The target is ribonuclease Z from Flavobacterium, or possibly one domain of it. The site is a helical stretch near the end of its chain, rich in acidic and greasy side chains, together with two nearby loop residues.

The target sequence: MKVEAHGHTNILKDTQGDLTAFIMKVSHEHKSFSDKNLVVDLSAHQSLTKKHLIEFTPLCRMHSKGKKSFVIVCENVNFTEMPKELVVVPTRQEALDLIEMDEIERDLGF

The starting binder, a nanobody of 117 residues: QVQLQESGGGLVQAGGSLRLSCAASGSLDDIWYMGWYRQAPGKQRELVAVIGRRFTLYADSVKGRFTISRDNAKNTVYLQMDSLRPEDTAVYYCNAVLRSDRDPKYWGQGTQVTVSS

A model of the two together, with the target as the first chain:
Amino acid sequence: MKVEAHGHTNILKDTQGDLTAFIMKVSHEHKSFSDKNLVVDLSAHQSLTKKHLIEFTPLCRMHSKGKKSFVIVCENVNFTEMPKELVVVPTRQEALDLIEMDEIERDLGF
Amino acid sequence: QVQLQESGGGLVQAGGSLRLSCAASGSLDDIWYMGWYRQAPGKQRELVAVIGRRFTLYADSVKGRFTISRDNAKNTVYLQMDSLRPEDTAVYYCNAVLRSDRDPKYWGQGTQVTVSS
């Protein structure tokens, strides 16, 4: 797992190709990530489906309790089929732009 | 430190337009977002619009009538106000919020906008 810091956001990238193991590792170490927004970068995975992405739901719920954003980067999925609580965007830049919007809205009290 | 100077206020008839300007100076590299607030006599200060790097946000009462924009070369934020109504009458304040210290916000001195019916 590769971790890149961008201000108030950590970008987590799976480097080993085992999505279940990746989710378990981030969940187990979640205290290390709970004070920042998270981007989960799955752009290296070519064949992910809705079934794969919904496995992130427990981690997303755990992270959202701290009022920090959780955004998944994944191309080639049907975004309208995702559960409302999973925010999935196609690129890192879209994830970072969305997180900046979320942070400003939180600072303003929305 | 950031210094903000508003300009462009004045008297206008209902249905008219004004453009407010907010010139920023000082330590500009740490600005996270800028915005416009307004305060009518006897009322609380309220948010009008916000602009960040790639994000704008408007109060419901001004959506479709007001447009916030930024000229990065001039370090100036604008508020274009169209279809003005008497209830838009207020002192308009520009503000800035820093990335490194989100409290307190920086404010200008304000510019009066008066909309006559």

Numbering runs sequentially along each chain and follows no antibody scheme. Every structure and outcome here is a computed prediction, and none was measured in a lab.

At the start, the binder's CDR1 loop laid W32 against target E103, I104 and D107, and Y33 against target I104, D107 and L108. In CDR2, R54 formed a salt bridge with target D97, while V50, F55 and L57 covered hydrophobic residues. From CDR3, R102 reached target H8 and E103. Each variant was compared with the best so far, the working design, and its replacements were kept only if it did better.

The first variant combined G52D, R54E and L57Y in CDR2, a change predicted to hurt binding. It had no reliable pose, so its new contacts could not be read. Reversing the charge of binder R54 removed the partner of target D97, and D52 added another acid near an acidic helix. Repulsion is a plausible cause, though the tyrosine may have contributed.

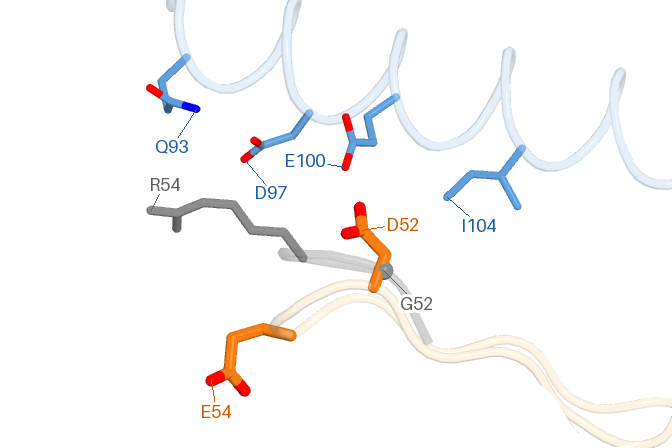
R54E and G52D near target D97, E100 and I104, with old side chains in gray, new ones in orange and target residues in blue. The close-ups each come from a single predicted structure, whose polar contacts are dashed; some don't hold up in repeat predictions, and the text doesn't count them.

With W32R, Y33G and R102N applied, predicted binding went down. The complex could not be modelled with confidence. Both CDR1 rings that had covered target I104 were gone, along with the hydrogen bond from Y33 to target D107. Asparagine also lacks the charge that R102 had offered target E103.

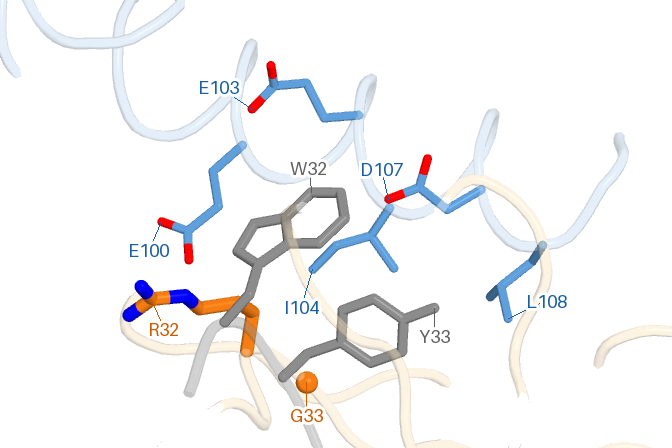
W32R and Y33G beside target E103, I104, D107 and L108.

In the Y33R and F55R variant, the binder's modelled hold was weaker, and its placement uncertain. Arginines might seem to suit an acidic target, but binder Y33 had rested partly on target I104 and L108, and F55 on target M101 and I104. Charged groups were probably a poor cover for that greasy patch.

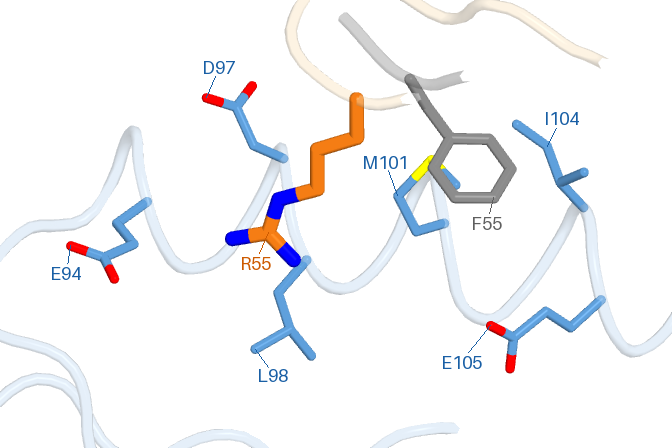
F55R among target D97, M101, I104 and E105.

Predicted binding after G52R, R102K and K105H was about the same. Binder G52 had only grazed target I104, whereas R52 packed against it and formed a salt bridge with target E100. Meanwhile, K102 lost the arginine's links to target H8 and E103, and H105 stayed marginal, as the lysine had been. Gains and losses may have cancelled, and the starting sequence remained the working design.

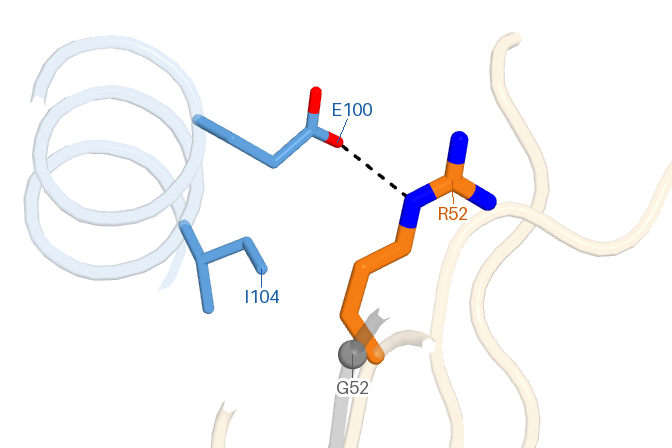
G52R next to target E100 and I104.

After R53I and F55L in CDR2, the binder was expected to bind more loosely. No dependable pose emerged. Binder R53 had bonded to target E100 through its backbone, which isoleucine could in principle also do, and leucine kept position 55 hydrophobic. The old contacts do not readily explain this result.

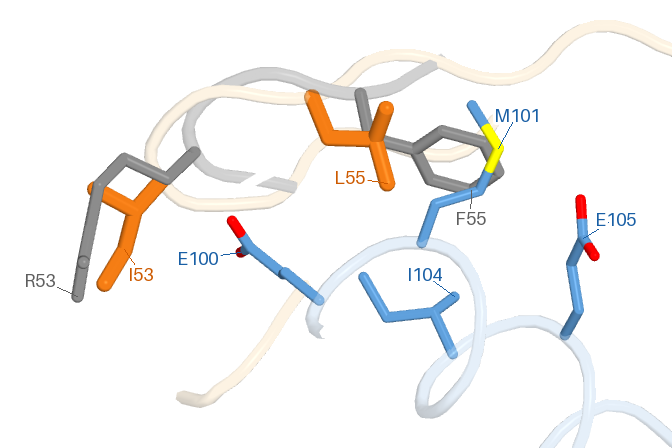
F55L and R53I near target E100, M101 and I104.

The F55N and R99D change helped predicted binding greatly. Binder F55 had simply lain on target M101 and I104. N55 still touched M101, but also hydrogen bonded to the backbone of target D97 and, through both side chain and backbone, to target E100. Its neighbor R54 gained contacts with target L96 and E100.

In CDR3, R99 had scarcely reached the target, while D99 made side-chain and backbone hydrogen bonds to target H8. Short polar residues appeared to fit both spots, although the credit cannot be divided between them. This became the working design.

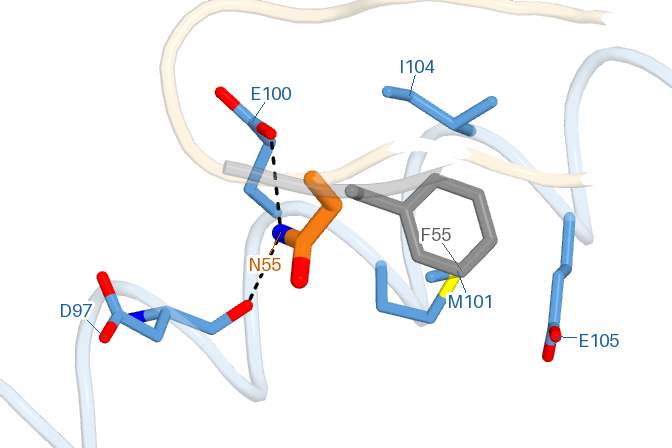
F55N with target D97, E100, M101 and I104.

When L57D and D99Y were applied to it, predicted binding fell sharply and the pose became unreliable. Binder L57 had packed against target E105 and F110, so aspartate put a negative charge by an acid and an aromatic ring. The bulky tyrosine may also have disrupted the bonds between binder position 99 and target H8.

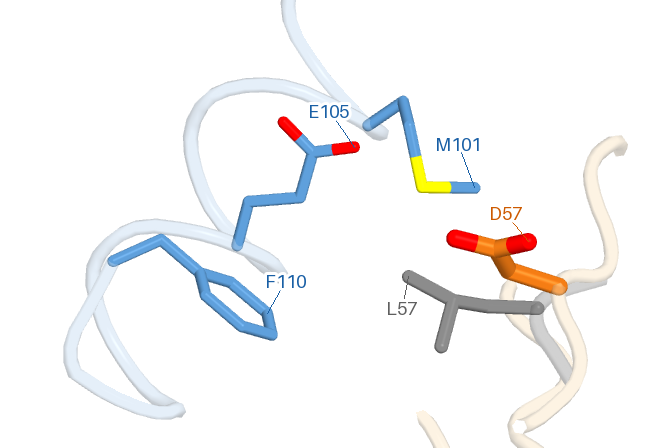
L57D near target M101, E105 and F110.

In the R53L and K105L variant, the predicted hold was weaker. Binder L53 kept the backbone bond to target E100. Binder K105, however, had formed a salt bridge with target D107 in the working design, and leucine made no lasting contact. That lost charge pair is a likely contributor, though Y33 also slipped off target L108 and R102 off target H8.

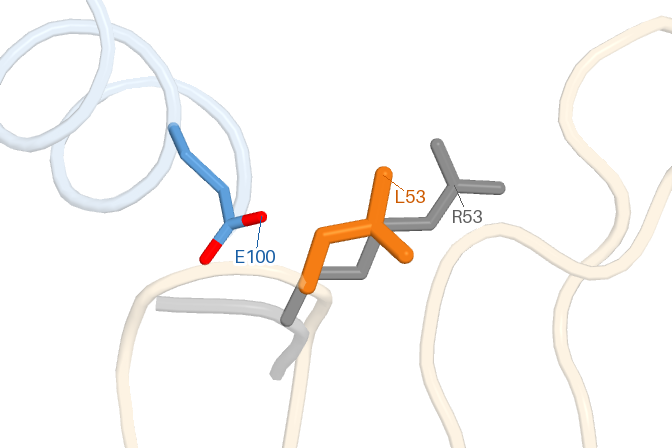
R53L beside target E100.

Modelled binding after W32R and D99R was much weaker, with no trustworthy pose. The binder gave up the ring lying across target E103, I104 and D107, and position 99 returned to the arginine that had hardly engaged target H8. Once again, extra positive charge did not make up for the residues it displaced.

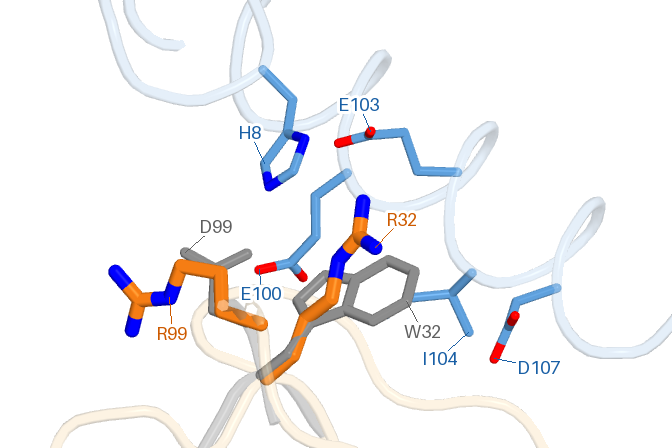
W32R and D99R laid onto the earlier design's pose, with target H8, E103, I104 and D107.

After G52R and K105R, the binder was predicted to bind far more loosely. It could not be placed with confidence, even though R52 had earlier paired with target E100 and arginine preserves the charge that binder K105 presented to target D107. Perhaps R52 no longer had room now that N55 also engaged E100, but the contacts do not settle it.

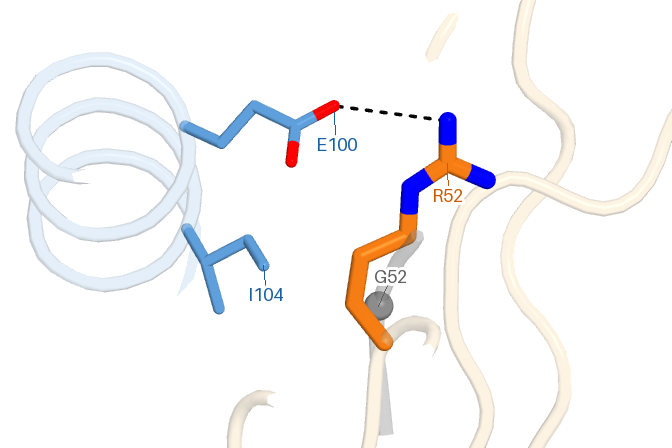
G52R by target E100 and I104.

The R54K, D99G and R102E change hurt predicted binding badly and left the pose unresolved. Binder R54 had spanned target L96, D97 and E100, and lysine keeps its charge without its broad, flat tip. Glycine removed the side chain that bonded to target H8, while E102 set an acid opposite target E103. Any of these could have mattered.

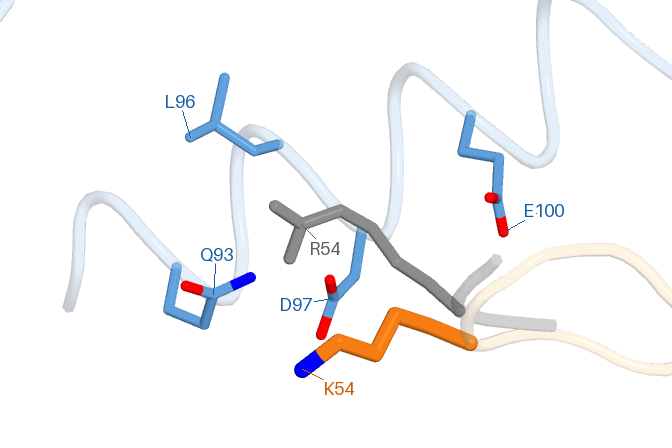
R54K alongside target Q93, L96, D97 and E100.

With V50L, G52A and L57M applied in CDR2, predicted binding went up. Binder positions 50 and 52 had only brushed the helix, but L50 now packed against target I104 and A52 against target E100. M57 traded the leucine's contacts with target E105 and F110 for M101 and I104. These modest nonpolar changes seemed to fill gaps, outweighing the loss of Y33's packing on target D107 and L108. All three entered the working design.

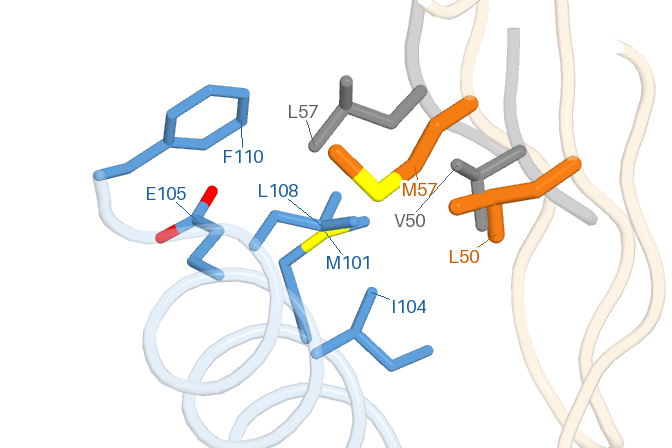
L57M and V50L around target M101, I104, E105, L108 and F110.

In the W32F and M34V variant, the modelled hold was stronger. The smaller ring of binder F32 stayed on target E103 and I104 but let go of D107, while Y33 shifted its packing from I104 to D107. Neither methionine nor valine at binder position 34 made steady contact, and D99 lost its side-chain bond to target H8. The contacts offer no clear reason for the gain, but both CDR1 replacements were carried forward.

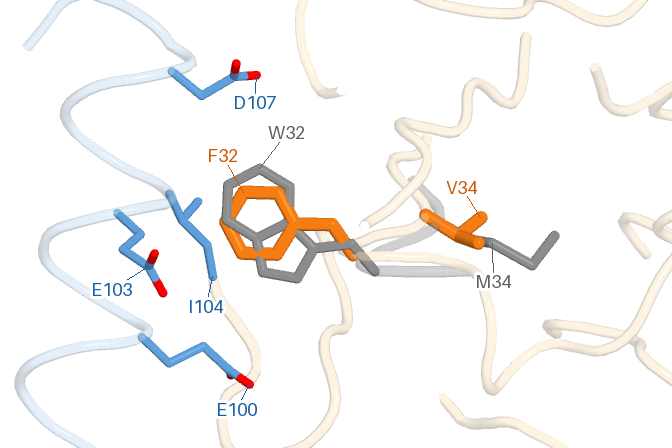
W32F and M34V with target E103, I104 and D107.

Predicted binding after R54E and R102G was much weaker. No convincing pose remained. Binder R54 had by now added a hydrogen bond to target Q93, and glutamate would face target D97 and E100 with the same charge as theirs. Glycine erased the salt bridge from binder position 102 to target E103, so the variant lost a charge pair in each of two loops.

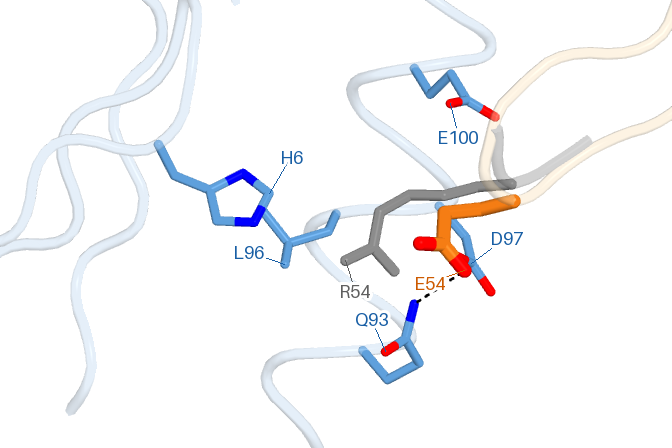
R54E facing target Q93, L96, D97 and E100.

After F32Q and N55L, the binder was expected to bind far more loosely. Binder Q32 hydrogen bonded to target E103 but no longer covered I104. L55 packed on target M101 and I104, much as the original phenylalanine had, and lost all of the asparagine's hydrogen bonds. R54 also drew away from target L96 and E100. This suggests that N55 helped seat CDR2, though the missing ring at position 32 may share the blame.

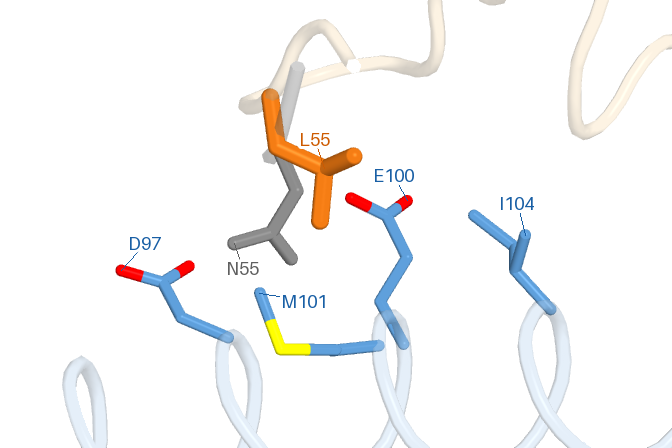
N55L near target D97, E100, M101 and I104.

The A52L, N55Y and R102Y change was predicted to hurt binding severely, and gave no secure pose. Binder A52 and N55 had both sat against target E100, where larger side chains may have crowded each other and broken the hydrogen bonds. Tyrosine at binder position 102 could not supply a salt bridge to target E103.

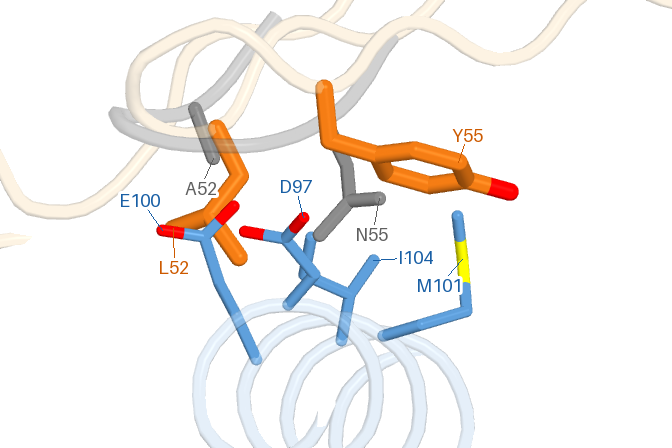
N55Y and A52L laid onto the earlier design's pose, with target D97, E100, M101 and I104.

With L50V and R53K applied, predicted binding stayed about flat. Binder V50 made only light contact with target I104, where leucine had packed, but Y33 regained target L108. K53 kept the backbone bond to target E100. Both positions appeared to tolerate these conservative swaps, and the working design stayed as it was.

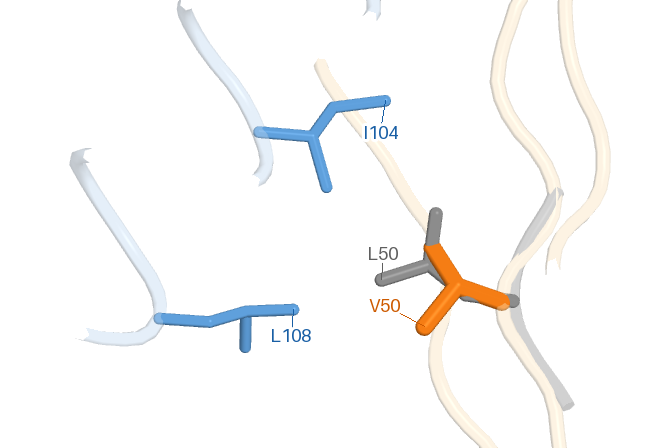
L50V next to target I104 and L108.

The best design overall therefore carried W32F, M34V, V50L, G52A, F55N, L57M and R99D. It had a confidently modelled interface and was predicted to bind far better than the starting nanobody.

Its sequence: QVQLQESGGGLVQAGGSLRLSCAASGSLDDIFYVGWYRQAPGKQRELVALIARRNTMYADSVKGRFTISRDNAKNTVYLQMDSLRPEDTAVYYCNAVLDSDRDPKYWGQGTQVTVSS

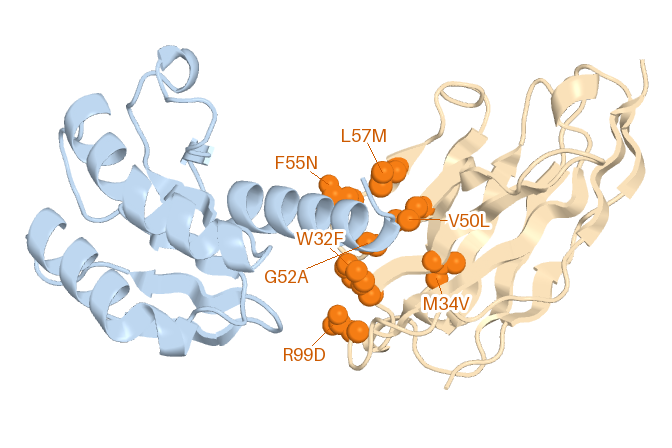
The final complex, with the target in pale blue, the binder in pale orange and side chains that differ from the start as orange spheres.

For this target, the predictions favor a binder that hydrogen bonds to the helix's acidic residues while covering the hydrophobic ones between them. CDR2 carries much of that interface, with arginine at binder position 54 spanning target Q93 to E100 and asparagine at 55 bonding to target D97 and E100. Around them, the models favor a small residue at 52, methionine at 57 against target M101, and leucine or valine at 50 near target I104. Position 53 binds through its backbone and accepted arginine or lysine.

In the other loops, the predictions favor aromatic rings at binder positions 32 and 33 over target E103, I104 and D107, and aspartate at 99 beside target H8. Arginine at 102 and lysine at 105 pair with target E103 and D107. They argue against acids facing the helix's own acids, charges in place of the CDR1 rings, and bulk at 52 and 55 once the asparagine's network has formed. Since every variant combined replacements, these preferences are inferences from groups of changes.